Our target is a bacterial iron-sulfur cluster assembly accessory protein: MLEITEKASEMVKDFLKDRDDIQAIRIMLSQGGCSGPALGMAVDEPHDNDQEFDDRGVKFVVEKSLYERAKPIKVDYVNSEMGSGFDITSNLPVQPSSCCSSCSC

Our starting binder is a nanobody: QVQLQESGGGLVQPGGSLRLSCAASGFTDGPSVMSWVRQAPGEGREWVSDIGSKTGRIFYADSVKGRFTIARDNVKNTLYLLMDSLKSDDTAVYYCARIDIYLEDGIITPREHWGQGTQVTVSS

Folding the sequences together gives this model.
């Protein structure tokens, strides 16, 4: 299941307001630095291997194989000491850091 | 160069009111989130309120709902925080923040900009 908080939904809508050429928001796995892989968002078109979600009029897509590993997925917008922006949490395991000077990387 | 400058802080009595201002300059007219965030002495940062740049949708932390009002003037490029019914717990440095949301190689990338802060002290 994909959950988009009201705050995250409104911030995405704000982003999309002047961008009528964007068809969907892709939630995808990206290379993390010291924290390992992390979920991020990109603009993209839906593809046949995507799980599609319509949330408050915004289309989100996730590759089906990723979605099955990561569900439930929650997208929030946060202002934290770690940084401000979209915060995507999921059922994916957190990998050990591989590049941090204070870690076994 | 982007710049945020807060003003309007000061010393007030409990139950009093203040209006904070945040003048923004150098920003492009792109999608962003404008925020007020506060930090009491020895504490971490606490989010207070957000407003979306394009939609104008507003959110408040529960601790300030009904007492604080965020507003913006896009002509003056100024963000406001109207604070009423102030309590000693509201004593903090108040920061204005703007999070610009860019596309970098198709990836949605937030970038933070922070002001220097303005001190609000609520004391008898």
């Amino acid at each position: 299941m994909l959950e988009i908080t009201e705050k995250a939904s409104e911030m995405v809508k704000d982003f999309l307001k002047d961008r009528d050429d964007i068809q969907a928001i892709r939630i995808m796995l990206s290379q993390g630095g010291c924290s390992g892989p992390a979920l991020g968002m990109a603009v993209d078109e839906p593809h046949d291997n995507d799980q599609e979600f319509d949330d408050r009029g915004v289309k989100f897509v996730v590759e089906k194989s990723l979605y099955e590993r990561a569900k439930p997925i929650k997208v929030d917008y946060v202002n934290s000491e770690m940084g401000s922006g979209f915060d995507i949490t999921s059922n994916l395991p957190v990998q050990p850091s591989s590049c941090c000077s204070s870690c076994s990387c | 160069q982007v710049q945020l400058q807060e003003s309007g802080g000061g010393l007030v009595q409990p139950g009093g009111s203040l209006r904070l201002s945040c003048a923004a300059s150098g920003f492009t007219d792109g999608p962003s989130v404008m925020s007020w965030v506060r930090q009491a002495p020895g504490e971490g940062r606490e989010w207070v309120s957000d407003i979306g740049s394009k939609t104008g949708r507003i959110f408040y932390a529960d601790s300030v709902k009904g007492r604080f009002t965020i507003a913006r003037d896009n002509v003056k490029n100024t963000l406001y925080l109207l604070m009423d019914s102030l309590k000693s717990d509201d004593t903090a440095v108040y920061y204005c923040a703007r999070i610009d949301i860019y596309l970098e190689d198709g990836i949605i990338t937030p970038r933070e900009h922070w002001g220097q802060g303005t001190q609000v002290t609520v004391s008898s």

Let's begin with the site. The nanobody's CDR2 loop faces a target helix carrying E6, K7, E10, M11, D14, F15 and K17. CDR3 reaches from target F15 across the strands around M28, M41 to V43, and S84. Numbering runs sequentially along each chain, without any antibody scheme. All the structures and binding effects here are computed, not measured. We build each candidate on the current lead, the best design so far, and compare the two.

## Candidate 1: F59N

Binder F59, in CDR2, lies against target E6, K7, E10 and M11. For F59N, the model returns greatly impaired binding, so the start remains our lead. No reliable bound arrangement emerges. A small, polar asparagine probably cannot cover the helix as an aromatic ring does.

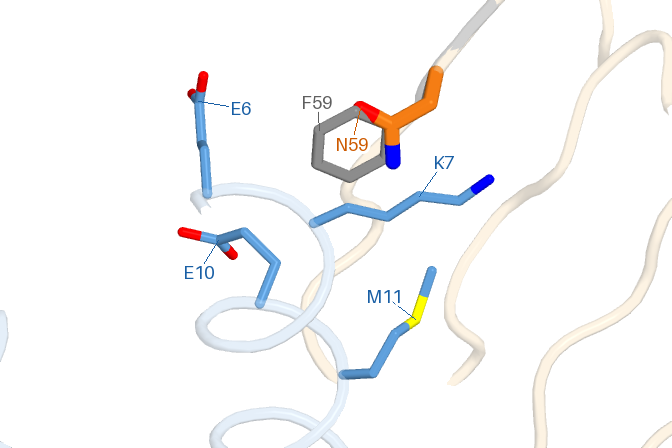
F59N is overlaid on the earlier pose near target E6, K7, E10 and M11, with the old side chain gray, the new one orange and target residues blue. Dashes in these pictures mark polar contacts in a single prediction; only those that persist from model to model count as bonds in the text.

## Candidate 2: D50N and T55D

In CDR2, D50 forms a salt bridge with target K7, and T55 hydrogen-bonds to target D14. Given D50N and T55D, predicted binding drops sharply, and we discard them. The binder cannot be placed with confidence. Losing the charge opposite K7 could hurt, as could putting an acid beside D14; we cannot separate the two.

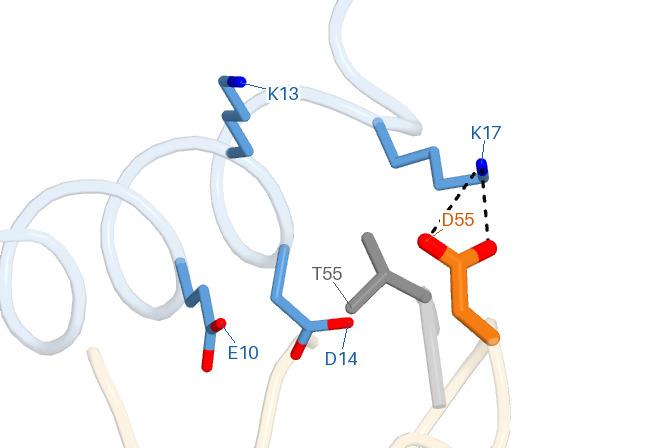
T55D is shown with target E10, K13, D14 and K17.

## Candidate 3: G52R

Binder G52, also in CDR2, only grazes target D14. Put simply, G52R is expected to leave the binder sticking about as before, so the lead stands. Arginine reaches target E10, M11 and D14, while M11 trades its contact with binder F59 for one with I101. Gains and losses may cancel.

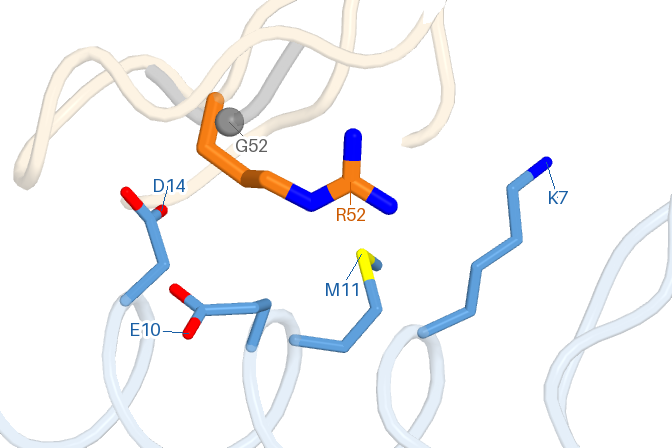
G52R is shown with target K7, E10, M11 and D14.

## Candidate 4: K54V and G106I

CDR2's K54 bonds through its backbone to target D14 and K17 and forms a salt bridge with D18. CDR3's G106 pairs backbones with target V43. The prediction for K54V with G106I is much weaker binding, and neither stays.

I106 keeps the pairing and touches target A42. V54 loses the hydrogen bonds and salt bridge, and binder F59 slips off target E10 and M11. A loosened hold on the helix seems likely, though either mutation could contribute.

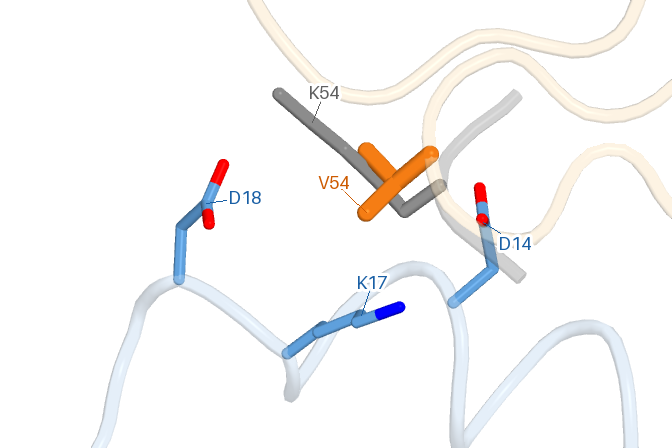
K54V appears beside target D14, K17 and D18.

## Candidate 5: I101F

In CDR3, I101 rests on target F15. With I101F, computed binding rises, and this becomes the current lead. Phenylalanine keeps F15 and adds target Y77 and F86. Joining this aromatic cluster apparently outweighs the contacts lost elsewhere: binder F59 with target E6, and binder I108 with target I25 and V43.

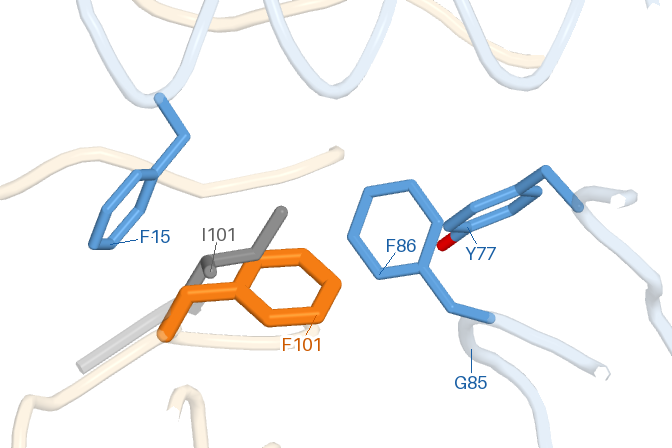
I101F appears among target F15, Y77, G85 and F86.

## Candidate 6: I99R

Nearby in CDR3, I99 sits against target S84. In short, I99R is predicted to make the binder stick less tightly, so we keep the lead. Arginine hydrogen-bonds to the S84 backbone and touches target G85. But binder F101 leaves target Y77, and binder R45 and E112 lose hydrogen bonds to target E81 and S84, respectively. The long side chain may unsettle its surroundings.

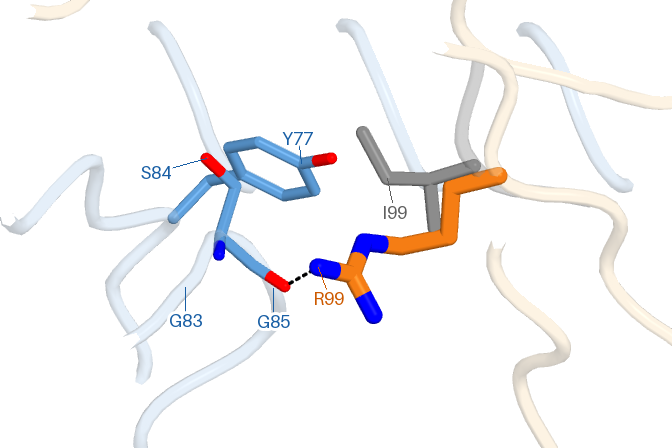
I99R is drawn with target Y77, G83, S84 and G85.

## Candidate 7: F59Y and F101S

Binder F59 now touches target K7, E10 and M11, while binder F101 meets target F15, Y77 and F86. For F59Y with F101S, the model gives severely impaired binding, and both are dropped. There is no dependable complex to inspect. Removing the ring from the aromatic cluster is the more drastic chemical change, but this pair alone cannot assign blame.

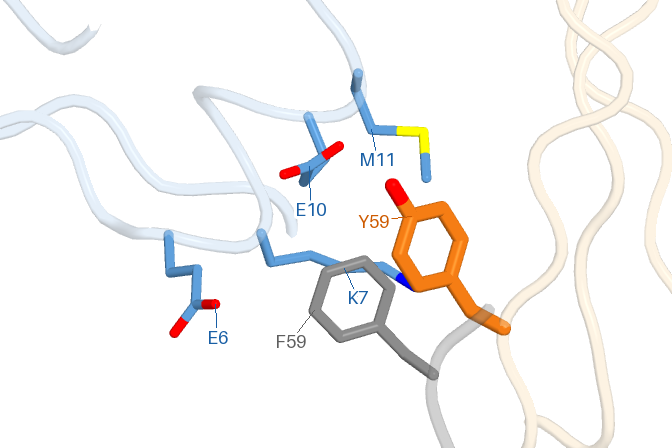
F59Y is drawn with target E6, K7, E10 and M11.

## Candidate 8: I99R and P110S

In the current lead's CDR3, I99 contacts target S84, and P110 just brushes it. Given I99R and P110S together, predicted binding rises, and both go forward.

R99 again bonds to the S84 backbone, and S110 makes no lasting target contact. Binder F101 loses target Y77, and binder P31 loses target R19, so contacts don't explain the gain. Compare candidate 6: serine helps when arginine is present, perhaps because removing proline lets the loop adjust.

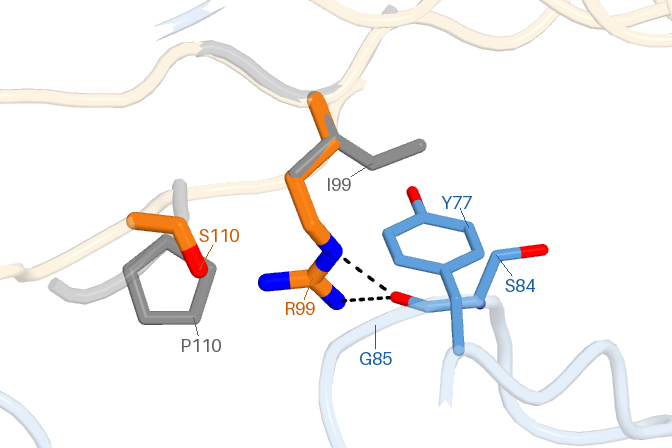
I99R and P110S are shown with target Y77, S84 and G85.

## Candidate 9: S53K and R57K

Back in CDR2, the S53 backbone bonds to target D14, while R57 forms a salt bridge with target E6 and leans on E10. Simply put, S53K with R57K leaves the modelled grip about the same, and the lead stays. The backbone bond and E10 contact survive. The salt bridge goes, suggesting that it contributes little.

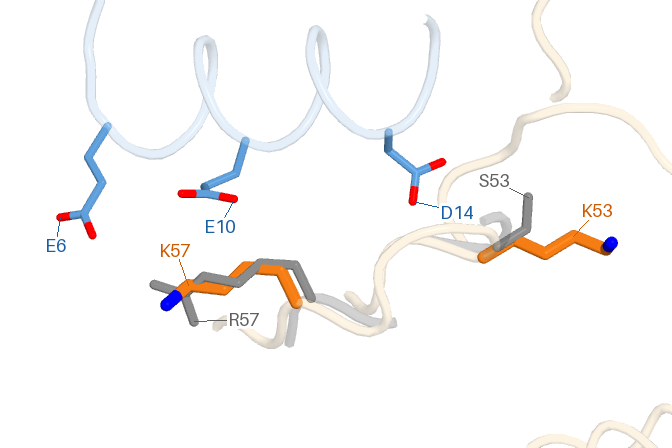
S53K and R57K are shown with target E6, E10 and D14.

## Candidate 10: R57H

Now we change only binder R57, the partner of target E6 and E10. The model's answer for R57H is essentially unaltered binding, so we retain arginine. Histidine also keeps E10 without bridging to E6, which supports the idea that this bridge is dispensable.

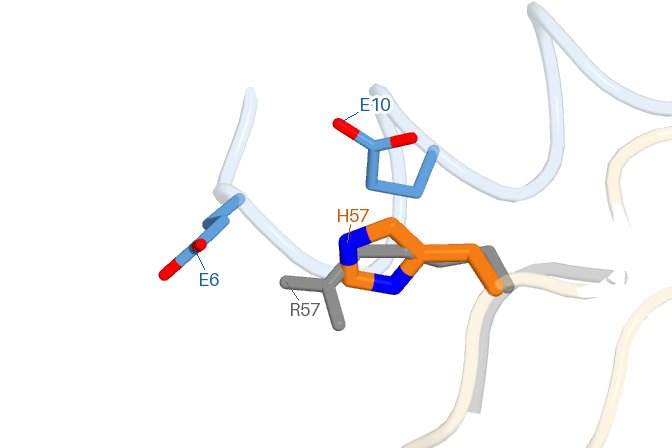
R57H appears beside target E6 and E10.

## Candidate 11: S32T and T55L

CDR1's S32 scarcely reaches target D14. CDR2's T55 bonds to D14 through both backbone and side chain, and touches target K17. With S32T and T55L, computed binding drops, and neither is kept.

T32 remains marginal. L55 adds contact with target K13 but has no hydroxyl to offer D14. That missing bond is the likelier cause, although the mutations are not tested separately.

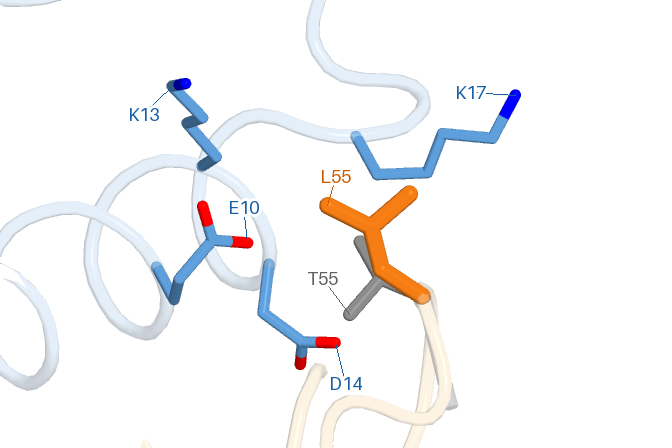
T55L appears beside target E10, K13, D14 and K17.

## Candidate 12: R99N and E112Q

In CDR3, R99 and E112 both bond to the backbone of target S84, and E112 touches target G83. In plain terms, R99N with E112Q is predicted to stick about as well, leaving the lead unchanged. Both bonds persist, while packing against S84 and G83 fades. Target Y77 gains a hydrogen bond from binder N99 and contact with F101, which may compensate.

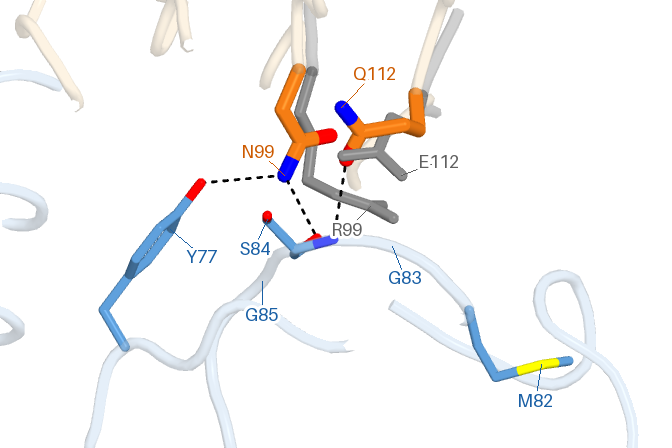
R99N and E112Q are drawn with target Y77, M82, G83, S84 and G85.

## Candidate 13: G52Y and R57K

Binder G52 still only skims target D14, and binder R57 meets target E6 and E10. The computed result for G52Y with R57K is impaired binding, so we set both aside.

Y52 bonds to the backbone of target K7 and covers E10, M11 and D14, while K57 loses E6. Some neighbors gain contacts, but binder V33, D50 and F59 lose links to target Y77, N79 and M11, respectively. Since earlier changes at 57 are tolerated, we might suspect crowding by the rigid tyrosine ring.

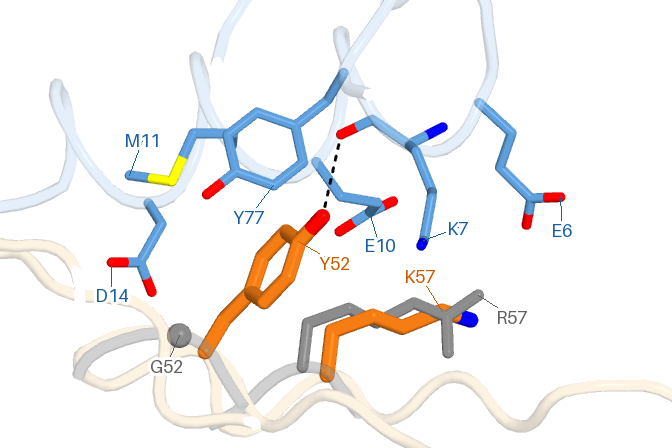
G52Y and R57K are drawn with target E6, K7, E10, M11, D14 and Y77.

## Candidate 14: K54S

Binder K54 lies along target D14 and K17 and pairs its charge with D18. Given K54S, predicted binding falls, and lysine stays. Serine makes additional hydrogen bonds with D14 and K17 but, like valine earlier, loses the salt bridge. The positive charge opposite D18 therefore seems to matter.

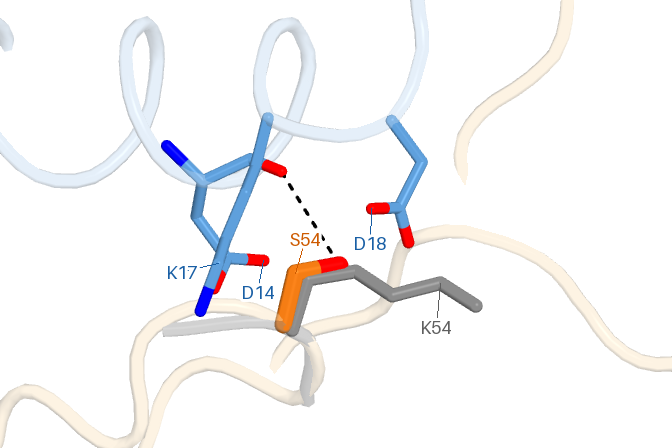
K54S is shown with target D14, K17 and D18.

## Candidate 15: F59Y

We return to binder F59, resting on target K7, E10 and M11. Put simply, F59Y alone is expected to hold on much as before, so the lead stands. Tyrosine gives up E10 but touches and hydrogen-bonds to target E6. Either ring apparently serves, which points toward F101S as the trouble in candidate 7, though the lead has since changed.

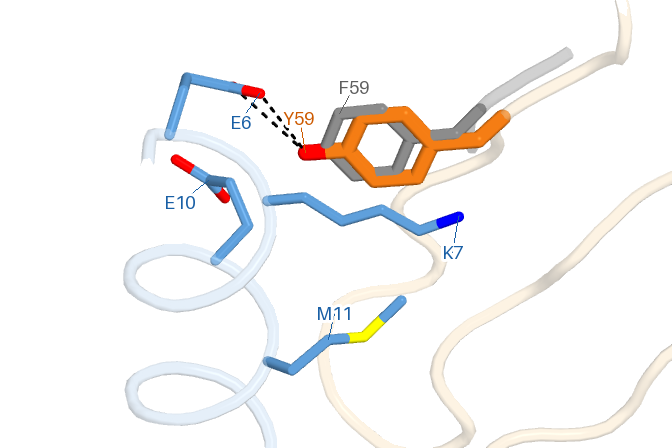
F59Y is shown with target E6, K7, E10 and M11.

## Candidate 16: G52L and I107W

CDR2's G52 makes its glancing contact with target D14, and CDR3's I107 touches target M28. For G52L with I107W, the model predicts improved binding, and both enter the lead.

L52 covers target E10, M11 and D14. W107 spreads over target M28, L29, S30, G40, M41 and A42. Binder F101 regains target Y77 and binder I108 regains I25, while binder V33, D50 and S53 lose links to target Y77, N79 and D14. Both new side chains plausibly bury more surface, but we cannot credit either alone.

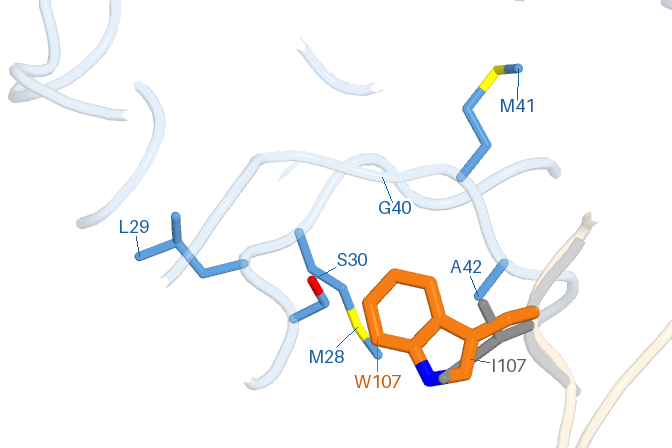
I107W is shown with target M28, L29, S30, G40, M41 and A42.

## What this target wants

Candidate 16 ranks best overall, with predicted binding far better than the start and a confidently modelled interface. It carries G52L, I99R, I101F, I107W and P110S: QVQLQESGGGLVQPGGSLRLSCAASGFTDGPSVMSWVRQAPGEGREWVSDILSKTGRIFYADSVKGRFTIARDNVKNTLYLLMDSLKSDDTAVYYCARRDFYLEDGWITSREHWGQGTQVTVSS

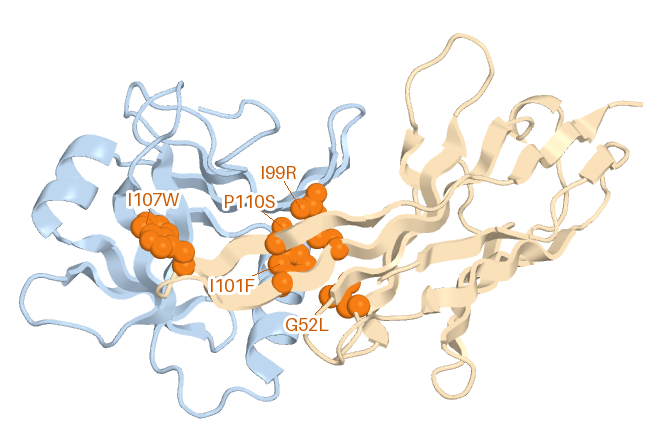
The whole final complex shows the target in pale blue, the binder in pale orange and the side chains changed from the start as orange spheres.

Along the target helix, the predictions favor an aromatic ring at binder position 59 and a lysine at 54 to meet target D18. Paired mutations also suggest keeping an acid at 50 for target K7 and a hydroxyl at 55 for target D14. Position 57 is forgiving.

In CDR3, they favor phenylalanine at 101 against target F15, Y77 and F86, and tryptophan at 107 across the strands, together with leucine at 52 in CDR2. Binder G106 and I108 hold the backbone pairing with target V43 and M41. Arginine at 99 is favored only alongside serine at 110, and even there its charge appears optional.

What should we avoid? The predictions argue against small polar residues at 59 and probably 101, and against losing the charge at 54. More tentatively, they disfavor aspartate or leucine at 55 and tyrosine at 52. And whenever a side chain gains contacts, check what its neighbors give up.